# Reshaping a minibinder against microsporidian Sorting nexin-3

The surface that this minibinder covered on Sorting nexin-3 from Microsporidia was a stretch of beta strands and adjoining loops. Valines, a tyrosine, a cysteine and a proline offered nonpolar contact, while glutamates, a lysine and an arginine from a nearby helix supplied charge.

Target sequence: MEEKSVLEITIPGSRNVQNKYTEYEVVCVTNSRSFRKCYTKVFRRYSDFHRLHCRLKYLMKVLPEFPRKRWNKMSREVVEERVRMLTVYMRFVCDQLLRSREGVEKIEADIVAFIQGRSSVPET

Starting binder, 65 residues: MISPEEIERIGKLALELRMKYAKSPEEFRERVEELYKDMKEYPGFKNFAKLSVDELVKEYEKYKQ

Here is the predicted structure of the unmutated complex.
């Protein structure tokens, strides 16, 4: 039987951590063998997304707009903007993995670690 | 922020995958319990979670026969 590949990601919400930063809920549903779990939810902050972006921008020819840094803004408007922009960003990147586009094998481990709880930052 | 429709879609998809890939009724129950616990705070949860865990396990057992 032919198996349909699934890699769906969404950011359903966020939480305020001690009035210091916002954590974004990252939910993923997948049947991809690259992922350990079918359903995951992890919390990631803007700097985690930014670190991932900095690796991806050197490896991928096209990426959606990444939300800009804001001076210590915890405002609802900034958080909502970031949820919207990061959802588009992550869905694009996951779609590239799902389609097995050229070059994505170099970033697969970083994306899997980001979605399922491992750090994406290499030690060396 | 997230729409109820999006939560319903993701929840239904997660259930579909567990129905298809869970190896046993015991694994299925555990995964559905985790899913319900995790998603119950989102808008649209009730549109997705119409069956109880017990009812879902019965559906799983029928599906795997």
């Amino acid at each position: 039987m032919e198996e349909k590949s699934v890699l769906e990601i969404t950011i359903p919400g966020s939480r305020n951590v001690q009035n210091k930063y916002t954590e974004y809920e990252v939910v993923c549903v997948t049947n991809s063998r690259s992922f350990r779990k079918c359903y995951t939810k992890v919390f990631r902050r803007y700097s985690d997304f930014h670190r991932l972006h900095c690796r991806l921008k050197y490896l991928m020819k096209v990426l959606p707009e990444f939300p800009r840094k804001r001076w210590n803004k915890m405002s609802r408007e900034v958080v909502e903007e970031r949820v919207r922009m990061l959802t588009v960003y992550m869905r694009f990147v996951c779609d590239q993995l799902l389609r097995s586009r050229e070059g994505v094998e170099k970033i697969e481990a970083d994306i899997v670690a980001f979605i399922q709880g491992r750090s994406s930052v290499p030690e060396t | 922020m997230i729409s109820p429709e999006e939560i319903e879609r993701i929840g239904k998809l997660a259930l579909e995958l567990r129905m298809k890939y869970a190896k046993s009724p015991e694994e299925f129950r555990e995964r559905v319990e985790e899913l319900y616990k995790d998603m119950k705070e989102y808008p649209g949860f009730k549109n997705f979670a119409k069956l109880s865990v017990d009812e879902l396990v019965k559906e799983y057992e029928k599906y795997k026969q």

The binder met this surface with two helices and neighboring loops. Each step tested two replacements against the incumbent, the best design up to that point. All structures and binding effects came from computation, with nothing measured in a laboratory.

Step 1. R9L with D38N brought a large predicted loss. Binder Arg9, in the first helix, had formed a salt bridge with target Glu8, and binder Asp38, in the second, had paired with target Lys41 and hydrogen-bonded to target Tyr39. Removing both charges may have been costly, but the variant could not be placed reliably on the target.

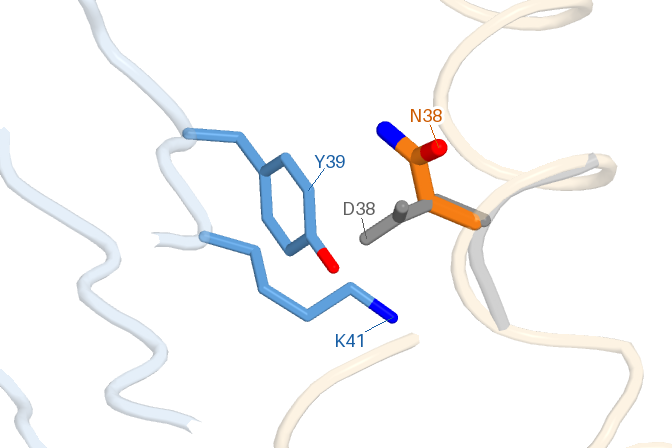
D38N is overlaid on the earlier pose, with the old side chain gray, the new one orange, and target Tyr39 and Lys41 blue. Dashes in these pictures mark polar contacts in a single prediction; some don't hold up in repeat predictions, and the text doesn't count them.

Step 2. With M1N and A22S, predicted affinity fell sharply. Both positions lay in binder loops: Met1 had rested against target Gly13 and Val83, while Ala22 had no lasting partner. Asparagine may have been a poor substitute for the nonpolar methionine, though no dependable model emerged to show this.

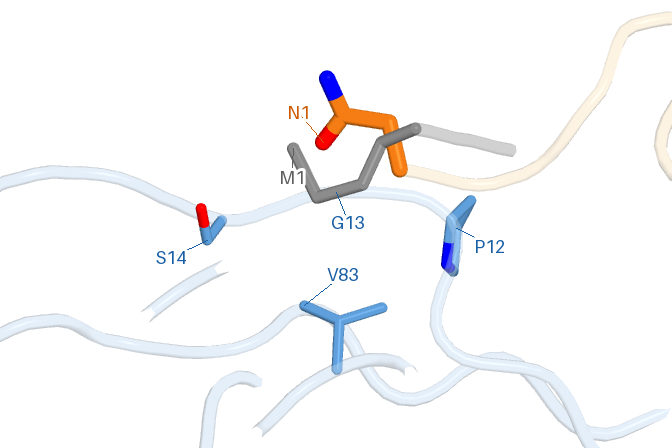
M1N is superimposed on the earlier pose near target Pro12, Gly13 and Val83.

Step 3. E6Q and A14M were predicted to be very damaging. In the binder's first helix, Glu6 had paired with target Arg91, and Ala14 had sat against target Val29. Glutamine lacks the charge for that salt bridge, and methionine may have crowded the valine, but the new binding geometry was uncertain.

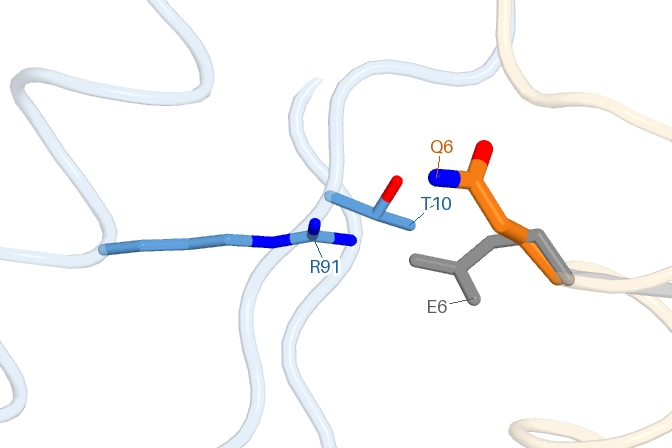
E6Q is laid onto the earlier pose beside target Thr10 and Arg91.

Step 4. M1S plus D38G greatly reduced predicted binding. Serine shortened the binder side chain that had reached target Val83, while glycine removed the one that had engaged target Tyr39 and Lys41. Glycine also tends to destabilize helices. Without a trustworthy pose, any of these effects could have contributed.

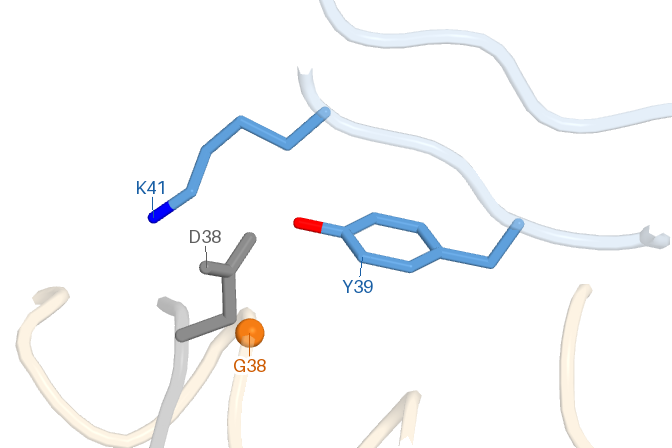
D38G appears with target Tyr39 and Lys41.

Step 5. After A14K and L17S, predicted affinity decreased steeply. Binder Ala14 had touched target Val29, and binder Leu17 had spanned target Val6, Thr30, Asn31 and Cys38. A long charged side chain and a small polar one probably suited this fairly nonpolar patch badly, although their contacts could not be established.

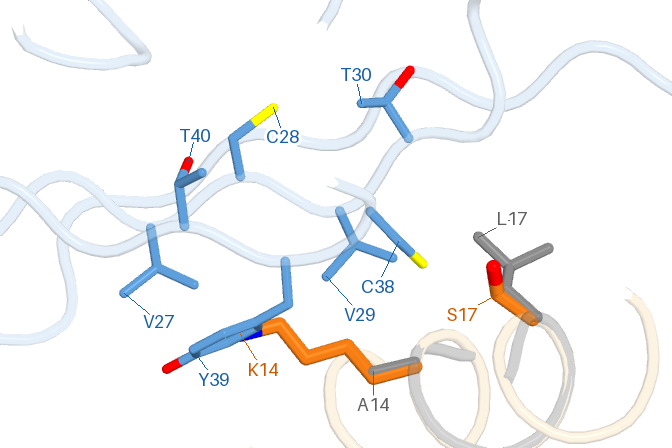
A14K and L17S are overlaid on the earlier pose around target Val29, Thr30, Cys38 and Tyr39.

Step 6. Y21H and M39F gave a predicted gain, and this variant displaced the starting design as incumbent. Binder His21 kept the tyrosine's hydrogen bond to target Glu3 but gave up its packing on Glu3 and Asn31. In the second helix, binder Phe39 retained methionine's contact with target Tyr39 and also reached Val27. Elsewhere, binder Glu34 met target Tyr39, binder Leu17 left target Val6, and binder Asp38 lost a backbone hydrogen bond to target Lys41. The phenyl ring's broader nonpolar contact was a plausible benefit, but neither replacement was tested alone.

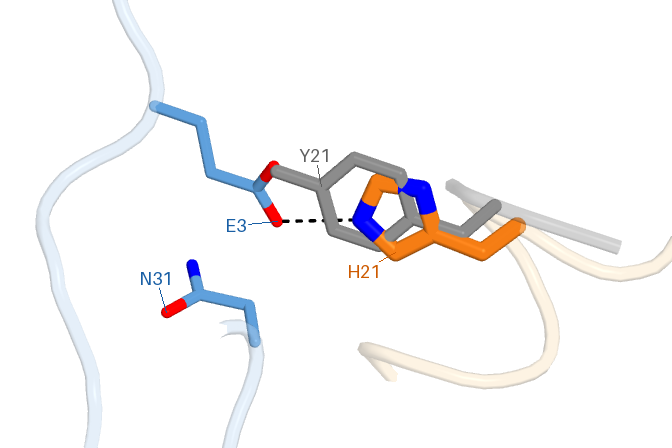
Y21H is shown beside target Glu3 and Asn31.

Step 7. I2A with L13V lowered predicted affinity. Binder Ile2 had touched target Thr10 and Pro12, whereas alanine reached only Pro12. Binder Leu13 had covered target Val6, Glu8 and Val29, whereas valine kept only Val29, which also lost its contact with binder Ala14. The shorter side chains apparently covered too little surface.

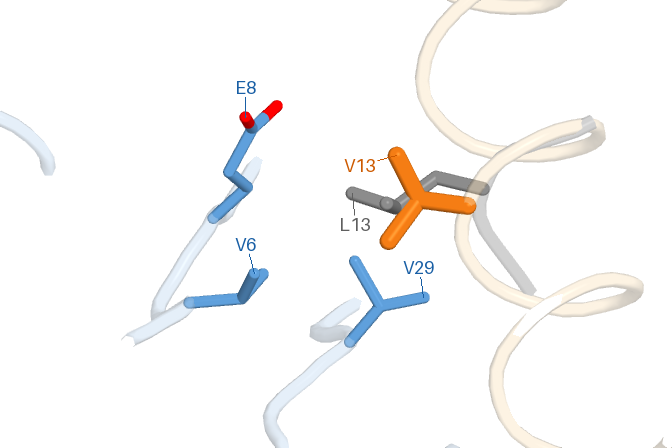
L13V is drawn with target Val6, Glu8 and Val29.

Step 8. I2E and L17K produced a large predicted loss. In the incumbent, Ile2 lay against target Thr10 and Pro12, and Leu17 against target Val29 and Thr30. No convincing complex was found for the variant. Burying a charge without a partner is costly, which may have counted against both replacements.

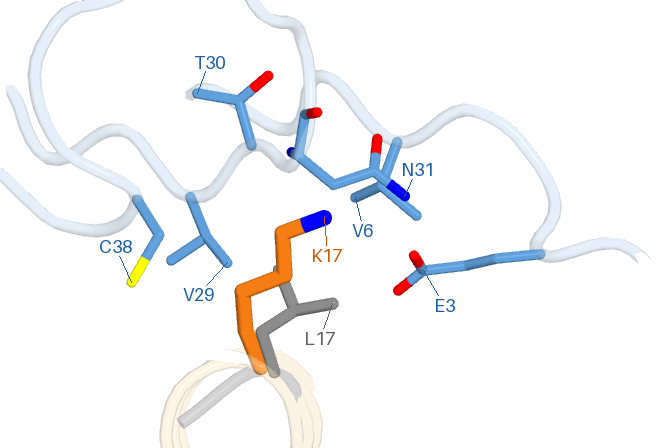
L17K is superimposed on the earlier pose among target Glu3, Val6, Val29, Thr30 and Cys38.

Step 9. R9N together with A14W was predicted to be strongly damaging. Asparagine could not preserve binder Arg9's salt bridge to target Glu8, and tryptophan put the largest side chain where binder Ala14 had fitted against target Val29. Crowding was a reasonable suspicion, but the pose was too uncertain to confirm it.

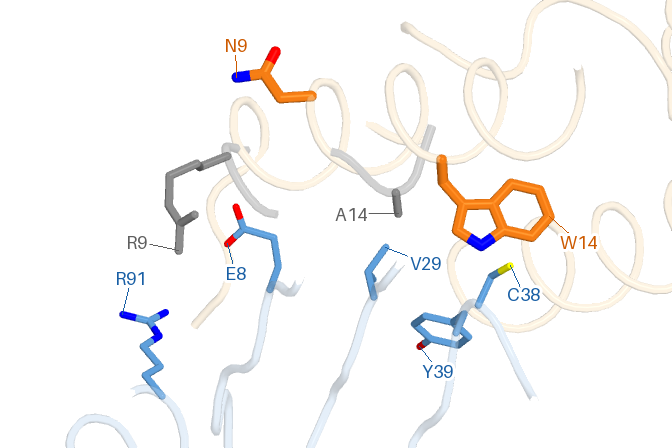
A14W and R9N appear with target Glu8, Val29, Cys38, Tyr39 and Arg91.

Step 10. For I2T and R9W, predicted binding was much reduced. Threonine offered less nonpolar surface than binder Ile2 had presented to target Thr10 and Pro12, and tryptophan replaced the salt bridge to target Glu8 with a bulky neutral ring. The variant had no well-defined placement, leaving the cause open.

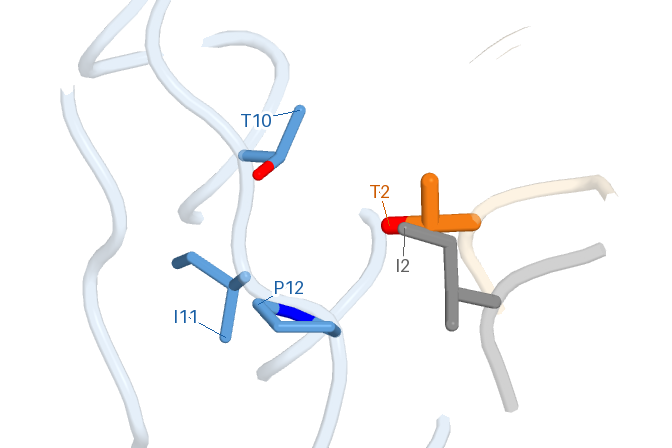
I2T is shown near target Thr10, Ile11 and Pro12.

Step 11. R18F and H21T raised predicted affinity, and both were carried forward. Late in the binder's first helix, Arg18 had leaned on target Tyr39, and phenylalanine contacted both Tyr39 and Cys38. Binder Thr21 lost histidine's hydrogen bond to target Glu3 and only grazed Cys38. Added aromatic packing may have outweighed that loss, although the two effects were not separated.

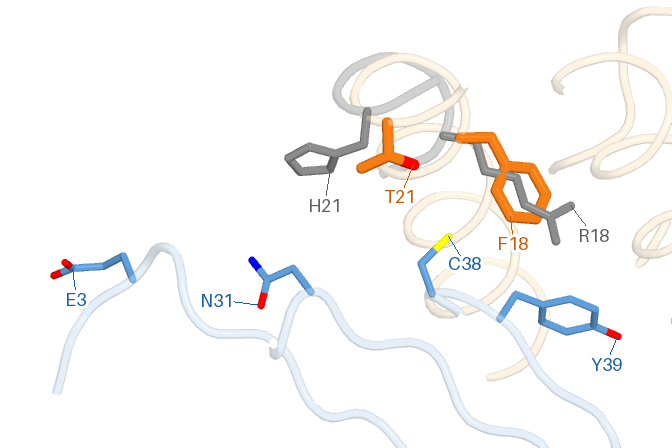
R18F and H21T are drawn with target Glu3, Asn31, Cys38 and Tyr39.

Step 12. L13H and L17F left predicted binding essentially unchanged, so the incumbent stayed. Binder His13 kept leucine's contact with target Val6, lost Val29, and hydrogen-bonded to Glu8. Binder Phe17 added target Val6 and Val29 to the leucine's contacts with Thr30, Asn31 and Cys38. Binder Arg9 also settled against target Glu8, away from the like charge of target Arg91. Wider coverage at position 17 may have offset reduced packing at 13.

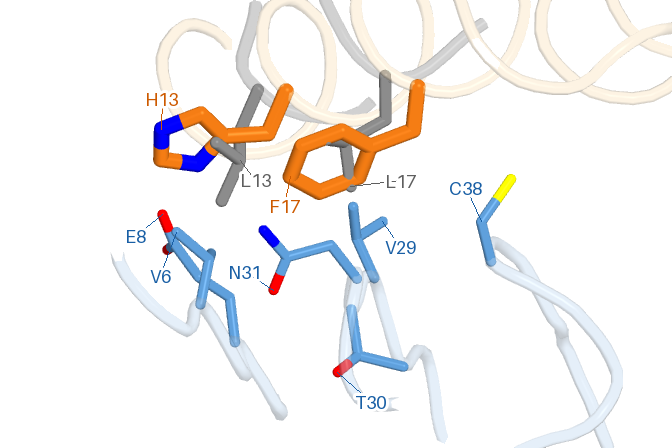
L17F and L13H appear among target Val6, Glu8, Val29, Thr30, Asn31 and Cys38.

Step 13. R9Y and T21Y were predicted to be advantageous and entered the incumbent. Binder Tyr9 exchanged the salt bridge with target Glu8 for a hydrogen bond and packing, and removed a positive charge near target Arg91. Binder Tyr21, the starting residue restored, went beyond threonine's glancing contact to hydrogen-bond with target Glu3 and lie against Asn31 and Cys38. Both sites seemed to suit a ring with a polar tip, and the salt bridge at position 9 was evidently replaceable.

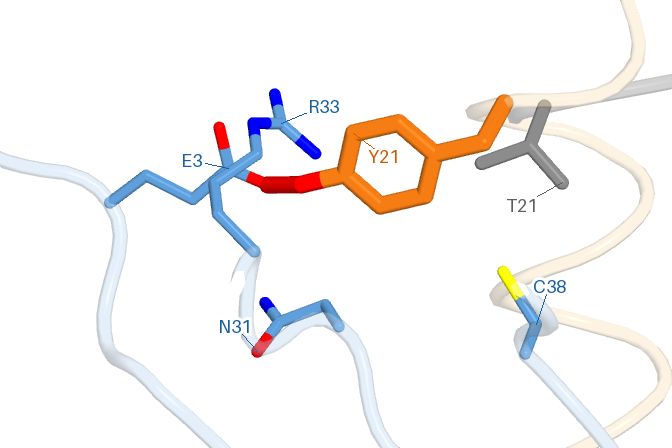
T21Y is shown with target Glu3, Asn31, Arg33 and Cys38.

Step 14. With I10A and L13E, predicted affinity dropped heavily. Binder Ile10 and Leu13, a helical turn apart, had both pressed against target Glu8 and Val29. The variant's contacts were unresolved, but alanine probably left a gap, and the new glutamate may have repelled target Glu8.

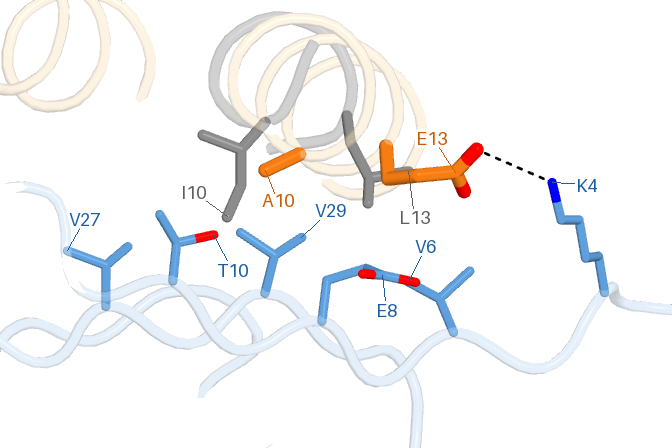
L13E and I10A are drawn near target Val6, Glu8, Thr10, Val27 and Val29.

Step 15. F39Y and Y42M led to a large decrease in predicted affinity. Binder Tyr39 still touched target Tyr39 but lost Val27. In the following loop, binder Tyr42 had rested on target Pro12 and Glu25 and hydrogen-bonded to Glu25 and Lys41, while methionine held no consistent contact. Binder Ile10 also left target Val29, and binder Arg31 approached the like-charged target Lys37. A regained salt bridge between binder Asp38 and target Lys41 apparently could not compensate.

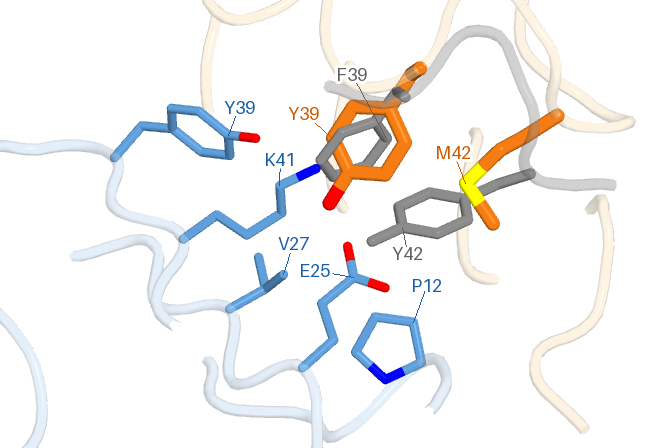
Y42M and F39Y appear with target Pro12, Glu25, Val27, Tyr39 and Lys41.

Step 16. L17K and L35F reduced predicted binding. Binder Leu17 had covered target Val6, Val29, Thr30, Asn31 and Cys38. Lysine kept only Cys38 and formed a salt bridge with target Glu3, which now also lay near the like charge of binder Glu16. Binder Phe35 touched target Tyr39 as leucine had, while binder Glu34 lost that contact. The new ion pair seemed a poor trade for broad packing.

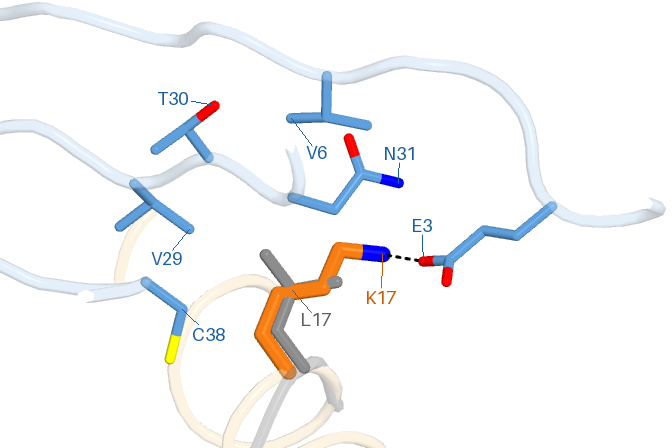
L17K is shown among target Glu3, Val6, Val29, Thr30, Asn31 and Cys38.

The best design overall came from step 13, with predicted binding greatly improved over the start. It carried R9Y, R18F and M39F, while position 21 had passed through histidine and threonine and returned to tyrosine.

Final binder: MISPEEIEYIGKLALELFMKYAKSPEEFRERVEELYKDFKEYPGFKNFAKLSVDELVKEYEKYKQ

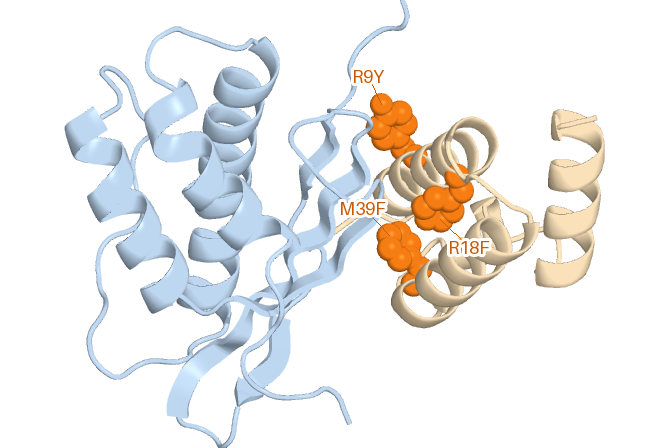
The final complex shows the target in pale blue and the binder in pale orange, with the side chains changed by R9Y, R18F and M39F as orange spheres.

The predictions favored a binder with a nonpolar center, though paired replacements made each preference an inference. Binder Ile10, Leu13 and Leu17 covered target Val29 and its surroundings, with a small alanine at 14, while histidine at 13 and phenylalanine at 17 were tolerated together. Binder Phe18, Leu35 and Phe39 gathered around target Tyr39, the two rings extending to target Cys38 and Val27. Binder Ile2 covered target Thr10 and Pro12.

Around that center, the predictions favored side chains that could hydrogen-bond: binder tyrosines at 9, 21 and 42 facing target Glu8, Glu3 and Glu25, respectively, and acidic residues at 6 and 38 facing target Arg91 and Lys41. The binder changes to avoid, judging by the predicted losses, were shrinking positions 1, 2, 10, 13 or 17, enlarging 14, placing charge at 2, 13 or 17, neutralizing 6 or 38, and giving up Phe39 and Tyr42 together.